Side-chain swaps in a minibinder against a PemK-like protein

The target is a PemK-like protein with this sequence: MNIRRGEVIRINLNPTSGREQSGDARPCLVLSHGKFNADRKGIVVVSPITSTIKPGIKTMIPIPDGFAVRGSVIAEQVRTVDLNTRWWKTTGEVLPFEFVNRVVATLSVIIG

The starting minibinder has this sequence: SLEEELRALEKEFSASMDALLAAFDRFLRMKRENGGLTPEQERKIRAEFNYYFRRFEKALRKMKELEARMAQ

The predicted pose of the binder on its target:
């Protein structure tokens, strides 16, 4: 599985949906490195993206202009997802190294 | 060389990033399960996360400084 850190992928996060169902798929930012993803056999670490931009919420990080994906990454909702059990599809878009680092740095604020 | 130093920093950055994410994921998972962690378990996981987070920040800072030097 060749998923890159910073890649935006769509994942059906509904636990009752099968692998074939794309219905409620949400854009998610991949935070885990490709080797981590491959070693875990399709288990990735992601943060969901919401279309809402709320500048006052420190754990919602707005995506910079210049990308097709729009909205904010919800760092607080970082989670491990097993892609072998869910519908998913890459958008092909990879967000900048600096932006991904900002999302990760926000985890320090959350963990306290 | 500066290029060799940058490659070493990139490896350190990637390794520390993966480790801190693993610790964070374990922290969230354990807090949701079985009524949470004991205070000792929580302190140990927070310490693990912070150890790798400090390494991550140091590597990132050094990479930025080195990249700036290389651009001159």
């Amino acid at each position: 599985m060749n998923i890159r850190r910073g890649e935006v992928i769509r994942i059906n996060l509904n636990p009752t949906s099968g692998r074939e169902q794309s219905g409620d798929a949400r854009p998610c930012l991949v935070l885990s490195h490709g080797k981590f993803n491959a070693d875990r056999k399709g288990i990735v670490v992601v943060s969901p993206i919401t279309s809402t931009i709320k500048p006052g919420i420190k754990t919602m990080i707005p995506i910079p202009d210049g990308f097709a994906v729009r909205g904010s990454v919800i760092a607080e909702q970082v989670r491990t997802v097993d892609l072998n059990t869910r519908w998913w599809k890459t958008t092909g878009e990879v967000l900048p190294f600096e932006f991904v680092n900002r999302v990760v740095a926000t985890l320090s604020v959350i963990i306290g | 060389s500066l290029e060799e130093e940058l490659r070493a920093l990139e490896k350190e950055f990637s390794a520390s990033m993966d480790a801190l994410l693993a610790a964070f994921d374990r922290f969230l998972r354990m807090k949701r399960e079985n009524g949470g962690l004991t205070p000792e378990q929580e302190r140990k996981i927070r310490a693990e996360f912070n150890y790798y987070f400090r390494r991550f920040e140091k590597a990132l800072r050094k990479m930025k400084e080195l990249e700036a030097r290389m651009a001159q």

Every structure and every effect on binding described here comes from computational prediction, not from measurement.

1. Problem: The parent, meaning the best design so far, is initially the starting minibinder. What does L20K in its first helix do? Solution: Predicted binding is greatly reduced, and the swap is dropped. Binder L20 rests against target V104, whereas the lysine mutant cannot be placed reliably on the target. Burying a charge against a nonpolar valine is the likely cost.

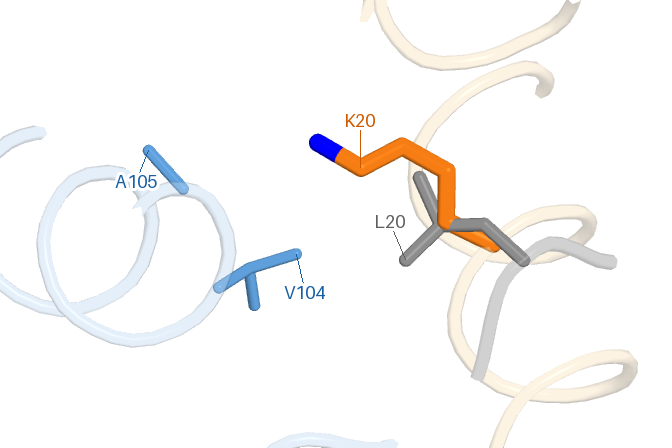
L20K near target V104 and A105, with the old side chain in gray, the new one in orange and target residues in blue. In every panel, a dashed line is a polar contact in that particular model; the text goes by what most predictions agree on, which may be fewer bonds.

2. Problem: How does F53G, in the binder's second helix, fare? Solution: The mutant is a far poorer predicted binder, so F53 stays. Its ring covers target A105 and S108, and with glycine no dependable complex emerges. Glycine probably both removes that packing and loosens the helix.

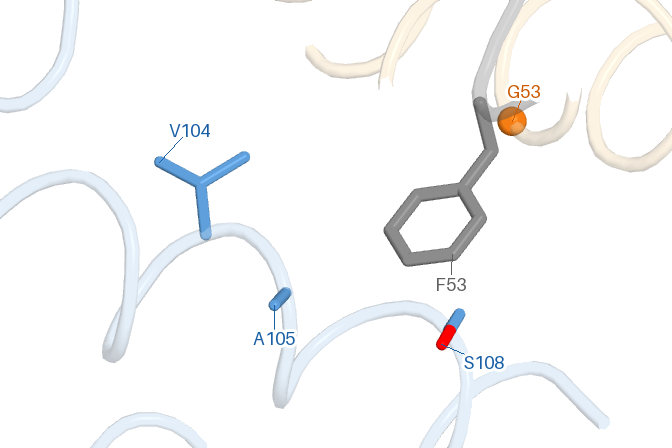
F53G beside target V104, A105 and S108.

3. Problem: What follows from L60Q, farther along the second helix? Solution: Predicted binding is essentially unchanged, and the parent keeps leucine. L60 only grazes target F97 and N101, and glutamine only grazes N101. So light a contact seems to leave room for a polar side chain.

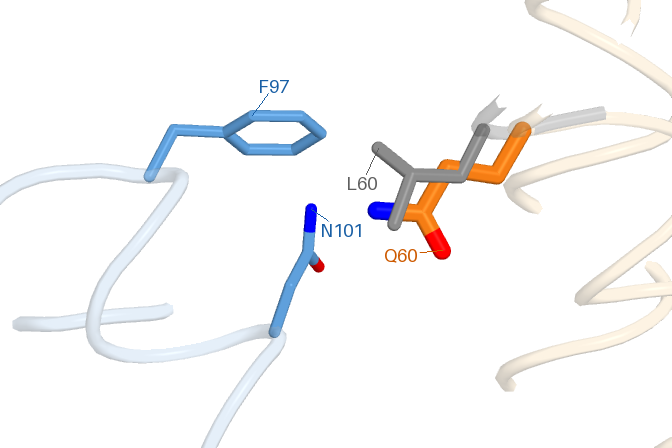
L60Q beside target F97 and N101.

4. Problem: What is the effect of F27W in the first helix? Solution: The mutant is predicted to bind better and becomes the parent. Phenylalanine touches target I111, while tryptophan reaches I110 as well. Wider coverage of this nonpolar patch may explain the gain in this parent, though that need not make the contact essential.

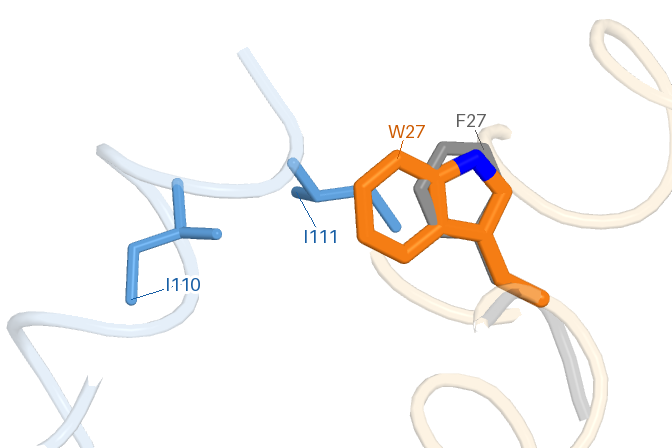
F27W beside target I110 and I111.

5. Problem: How does the first helix respond to D18P? Solution: Predicted binding is sharply reduced, and D18 is retained. The aspartate forms a salt bridge with target R5, hydrogen-bonds to the H33 backbone and lies against H33 and F36. The mutant has no convincing bound position, plausibly because proline cannot make those polar contacts and also distorts helices.

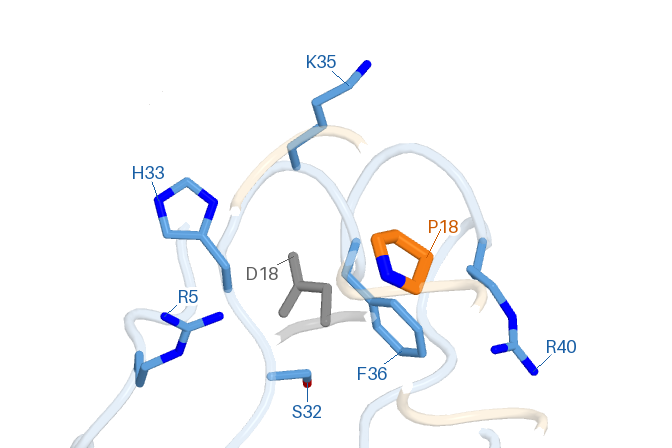
D18P, overlaid on the parent's pose, with target R5, S32, H33, K35, F36 and R40.

6. Problem: What happens with M17E at the neighboring position? Solution: This is a far better predicted binder and the new parent. Methionine lies against target R5 and V104. Glutamate preserves both contacts, adds a salt bridge to R5, and meets H33 with packing and a hydrogen bond. It appears to supply a carboxylate that suits these polar partners while still reaching the valine.

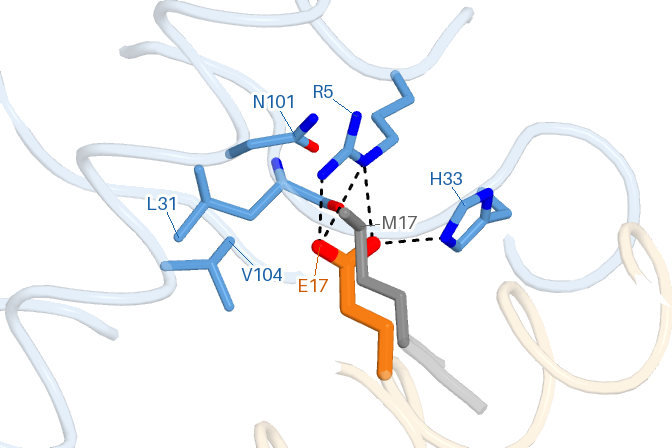
M17E among target R5, L31, H33, N101 and V104.

7. Problem: What do A22V and D25A in the first helix do together with F56W in the second? Solution: Predicted binding is improved, and all three swaps pass into the parent. Binder V22 meets target F36, where alanine has no lasting contact. A25 gives up the aspartate's hydrogen bond to target T80 and sits against R79. W56 extends the phenylalanine's contact with target V104 to N101 and A105. Elsewhere, binder D18 gains a hydrogen bond to target H33, and binder L28 settles against target Q77 and V78. Broader packing may be responsible, but no single swap can take the credit.

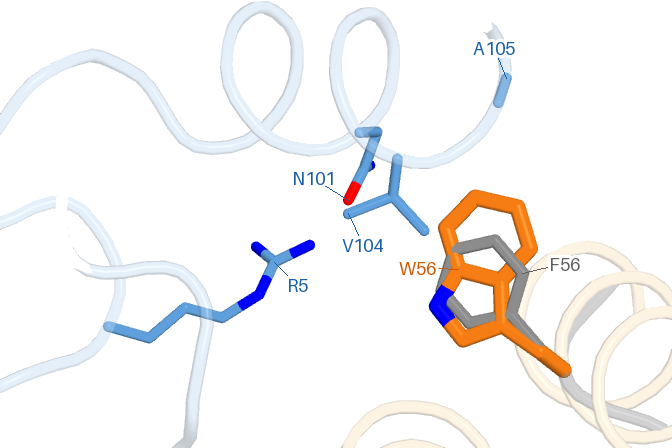
F56W with target R5, N101, V104 and A105.

8. Problem: How does a mutant combining E17L, L20H and L60F compare? Solution: It is predicted to bind far worse and is set aside. L17 still touches target R5 and V104 but loses the salt bridge and the H33 contacts. H20 remains on target V104, and F60 on target F97 and N101, like the leucines in this parent. Binder F13, W27 and L28 lose touch with target H33, I110 and V78, respectively. The missing carboxylate and a polar histidine against valine are both plausible causes.

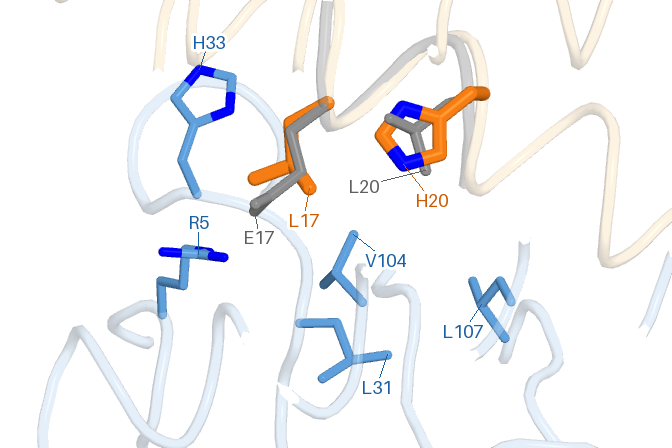
E17L and L20H with target R5, L31, H33, V104 and L107.

9. Problem: What does E17M do on its own? Solution: The mutant is a poorer predicted binder, so glutamate stays. Methionine keeps the packing against target R5 and V104, without the salt bridge or the bond to H33. Binder F13 also parts from target R5 and H33, and binder S14 loses its hydrogen bond to that histidine. Binder D18 picks up a salt bridge to target R5, apparently too little to compensate.

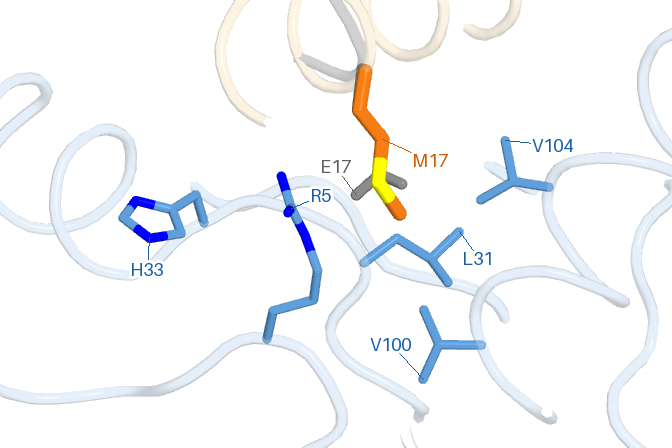
E17M among target R5, L31, H33, V100 and V104.

10. Problem: What comes of K64R, late in the second helix? Solution: Predicted binding stays about level, and the parent keeps lysine. Either side chain forms a salt bridge with target E98, which suggests that the two positive residues are interchangeable here. Binder R32 gains a hydrogen bond to the backbone of target E76, while binder L28 leaves target V78.

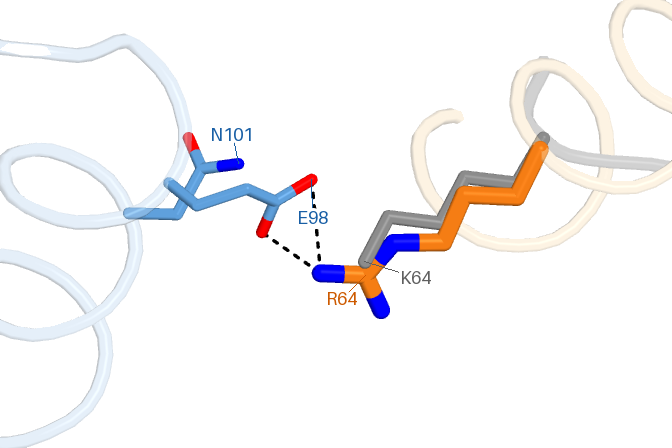
K64R beside target E98 and N101.

11. Problem: What is the combined effect of E17D, F24Y and R46K? Solution: Predicted binding is greatly reduced, and none is kept. In the parent, E17 bonds to target R5 and H33, F24 nestles among target V78, L107, I110 and I111, and R46 hydrogen-bonds to the backbone of target I111 and G112. The mutant yields no trustworthy complex for comparison. Aspartate may fall short, tyrosine may bury a hydroxyl, and lysine may not reproduce arginine's bonds, but these effects cannot be separated.

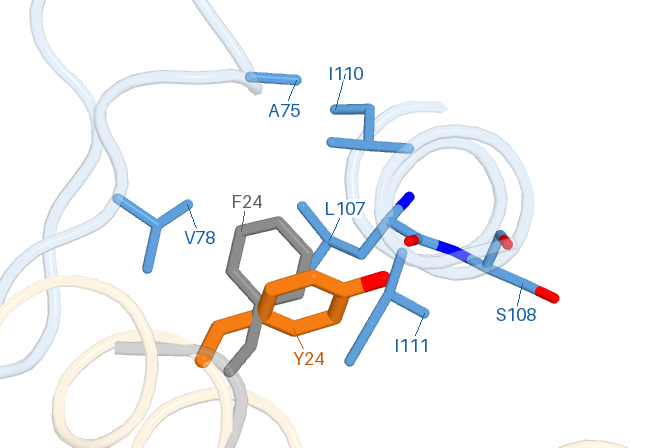
F24Y, overlaid on the parent's pose, with target A75, V78, L107, S108, I110 and I111.

12. Problem: How do F13Y, E17I and F49L fare together? Solution: The mutant is a much poorer predicted binder, and the parent stands. Y13 keeps target F97 and gains a hydrogen bond to N101, but leaves R5 and H33. I17 touches target R5 and V104 without glutamate's polar bonds. L49 reaches only target I111, whereas phenylalanine also covers L107 and S108. Binder S14 and D18 lose hydrogen bonds to target H33, and binder L20 slips off target V104, although D18 gains a salt bridge to target R5. Losses on both helices probably add up.

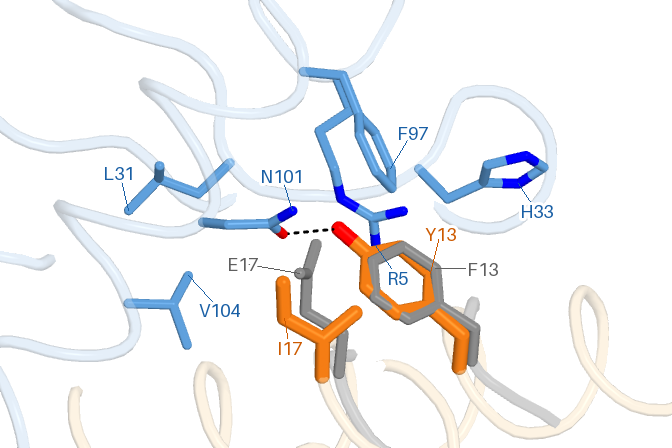
E17I and F13Y with target R5, L31, H33, F97, N101 and V104.

13. Problem: What happens when F13M, F24V and F49Q are combined? Solution: The mutant is predicted to bind much worse and is discarded. The parent's F13 lies on target R5, H33 and F97, while its F24 and F49 share target L107 and I111. Without these rings, the binder finds no reliable placement. Lost nonpolar packing is a reasonable explanation, though each swap's share is unknown.

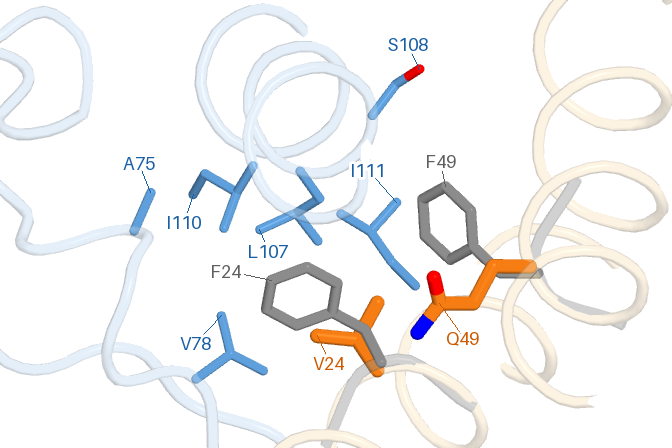
F24V and F49Q, overlaid on the parent's pose, with target A75, V78, L107, S108, I110 and I111.

14. Problem: What does the single swap F24N do? Solution: Predicted binding is severely reduced, so F24 remains. Its ring contacts target V78, L107, I110 and I111, and the asparagine mutant has no credible docked arrangement. A small polar amide presumably can neither fill this greasy site nor find good hydrogen-bond partners there.

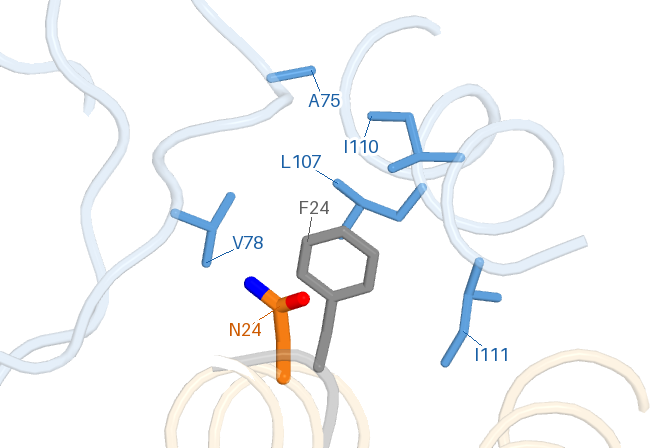
F24N, overlaid on the parent's pose, with target A75, V78, L107, I110 and I111.

15. Problem: How does W27L compare with the parent? Solution: Predicted binding is about the same, and tryptophan is kept. W27 lies against target I110 and I111, whereas leucine merely brushes I111, and binder L28 loses target V78. The contacts do not explain why this costs so little when F27W helps an earlier parent.

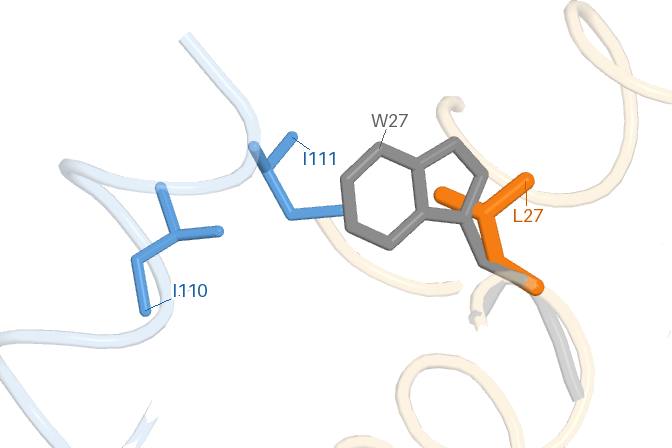
W27L beside target I110 and I111.

16. Problem: What results from L20V, R46I and F53M together? Solution: This is a far poorer predicted binder, and the swaps are not carried forward. V20 hardly reaches target V104. I46 still touches target I111 but lacks arginine's hydrogen bonds to the I111 and G112 backbone. M53 holds target S108 but loses A105, and binder L28 loses target V78. Thinner packing and missing bonds may both contribute.

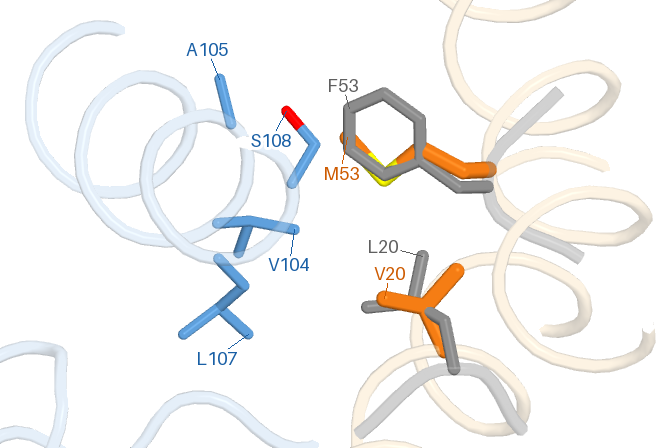
F53M and L20V with target V104, A105, L107 and S108.

The best design overall is mutant 7, which carries M17E, A22V, D25A, F27W and F56W and is predicted to bind far better than the start. Its sequence is: SLEEELRALEKEFSASEDALLVAFARWLRMKRENGGLTPEQERKIRAEFNYYFRRWEKALRKMKELEARMAQ

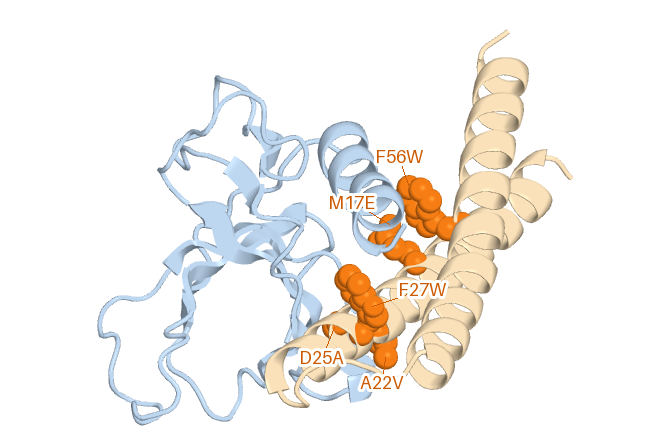
The whole final complex, with the target in pale blue, the binder in pale orange and side chains that differ from the start as orange spheres.

The predictions favor a binder that covers the target's helical surface from V104 to I111 with large nonpolar side chains. Single swaps support binder L20, F24 and F53 most directly. Support for F49, for W56 with V22 and A25, and for R46 bonding to the target's terminal backbone comes only from combined swaps.

Beside this core, the predictions favor glutamate at binder position 17, facing target R5 and H33, with D18 alongside. Binder positions 27, 60 and 64 look more forgiving: tryptophan or leucine serves at 27, leucine or glutamine at 60 in the starting design, and lysine or arginine at 64 opposite target E98. The changes to avoid in the binder are a charge at 20, a small polar residue at 24, a nonpolar replacement for E17, proline at 18 and glycine at 53.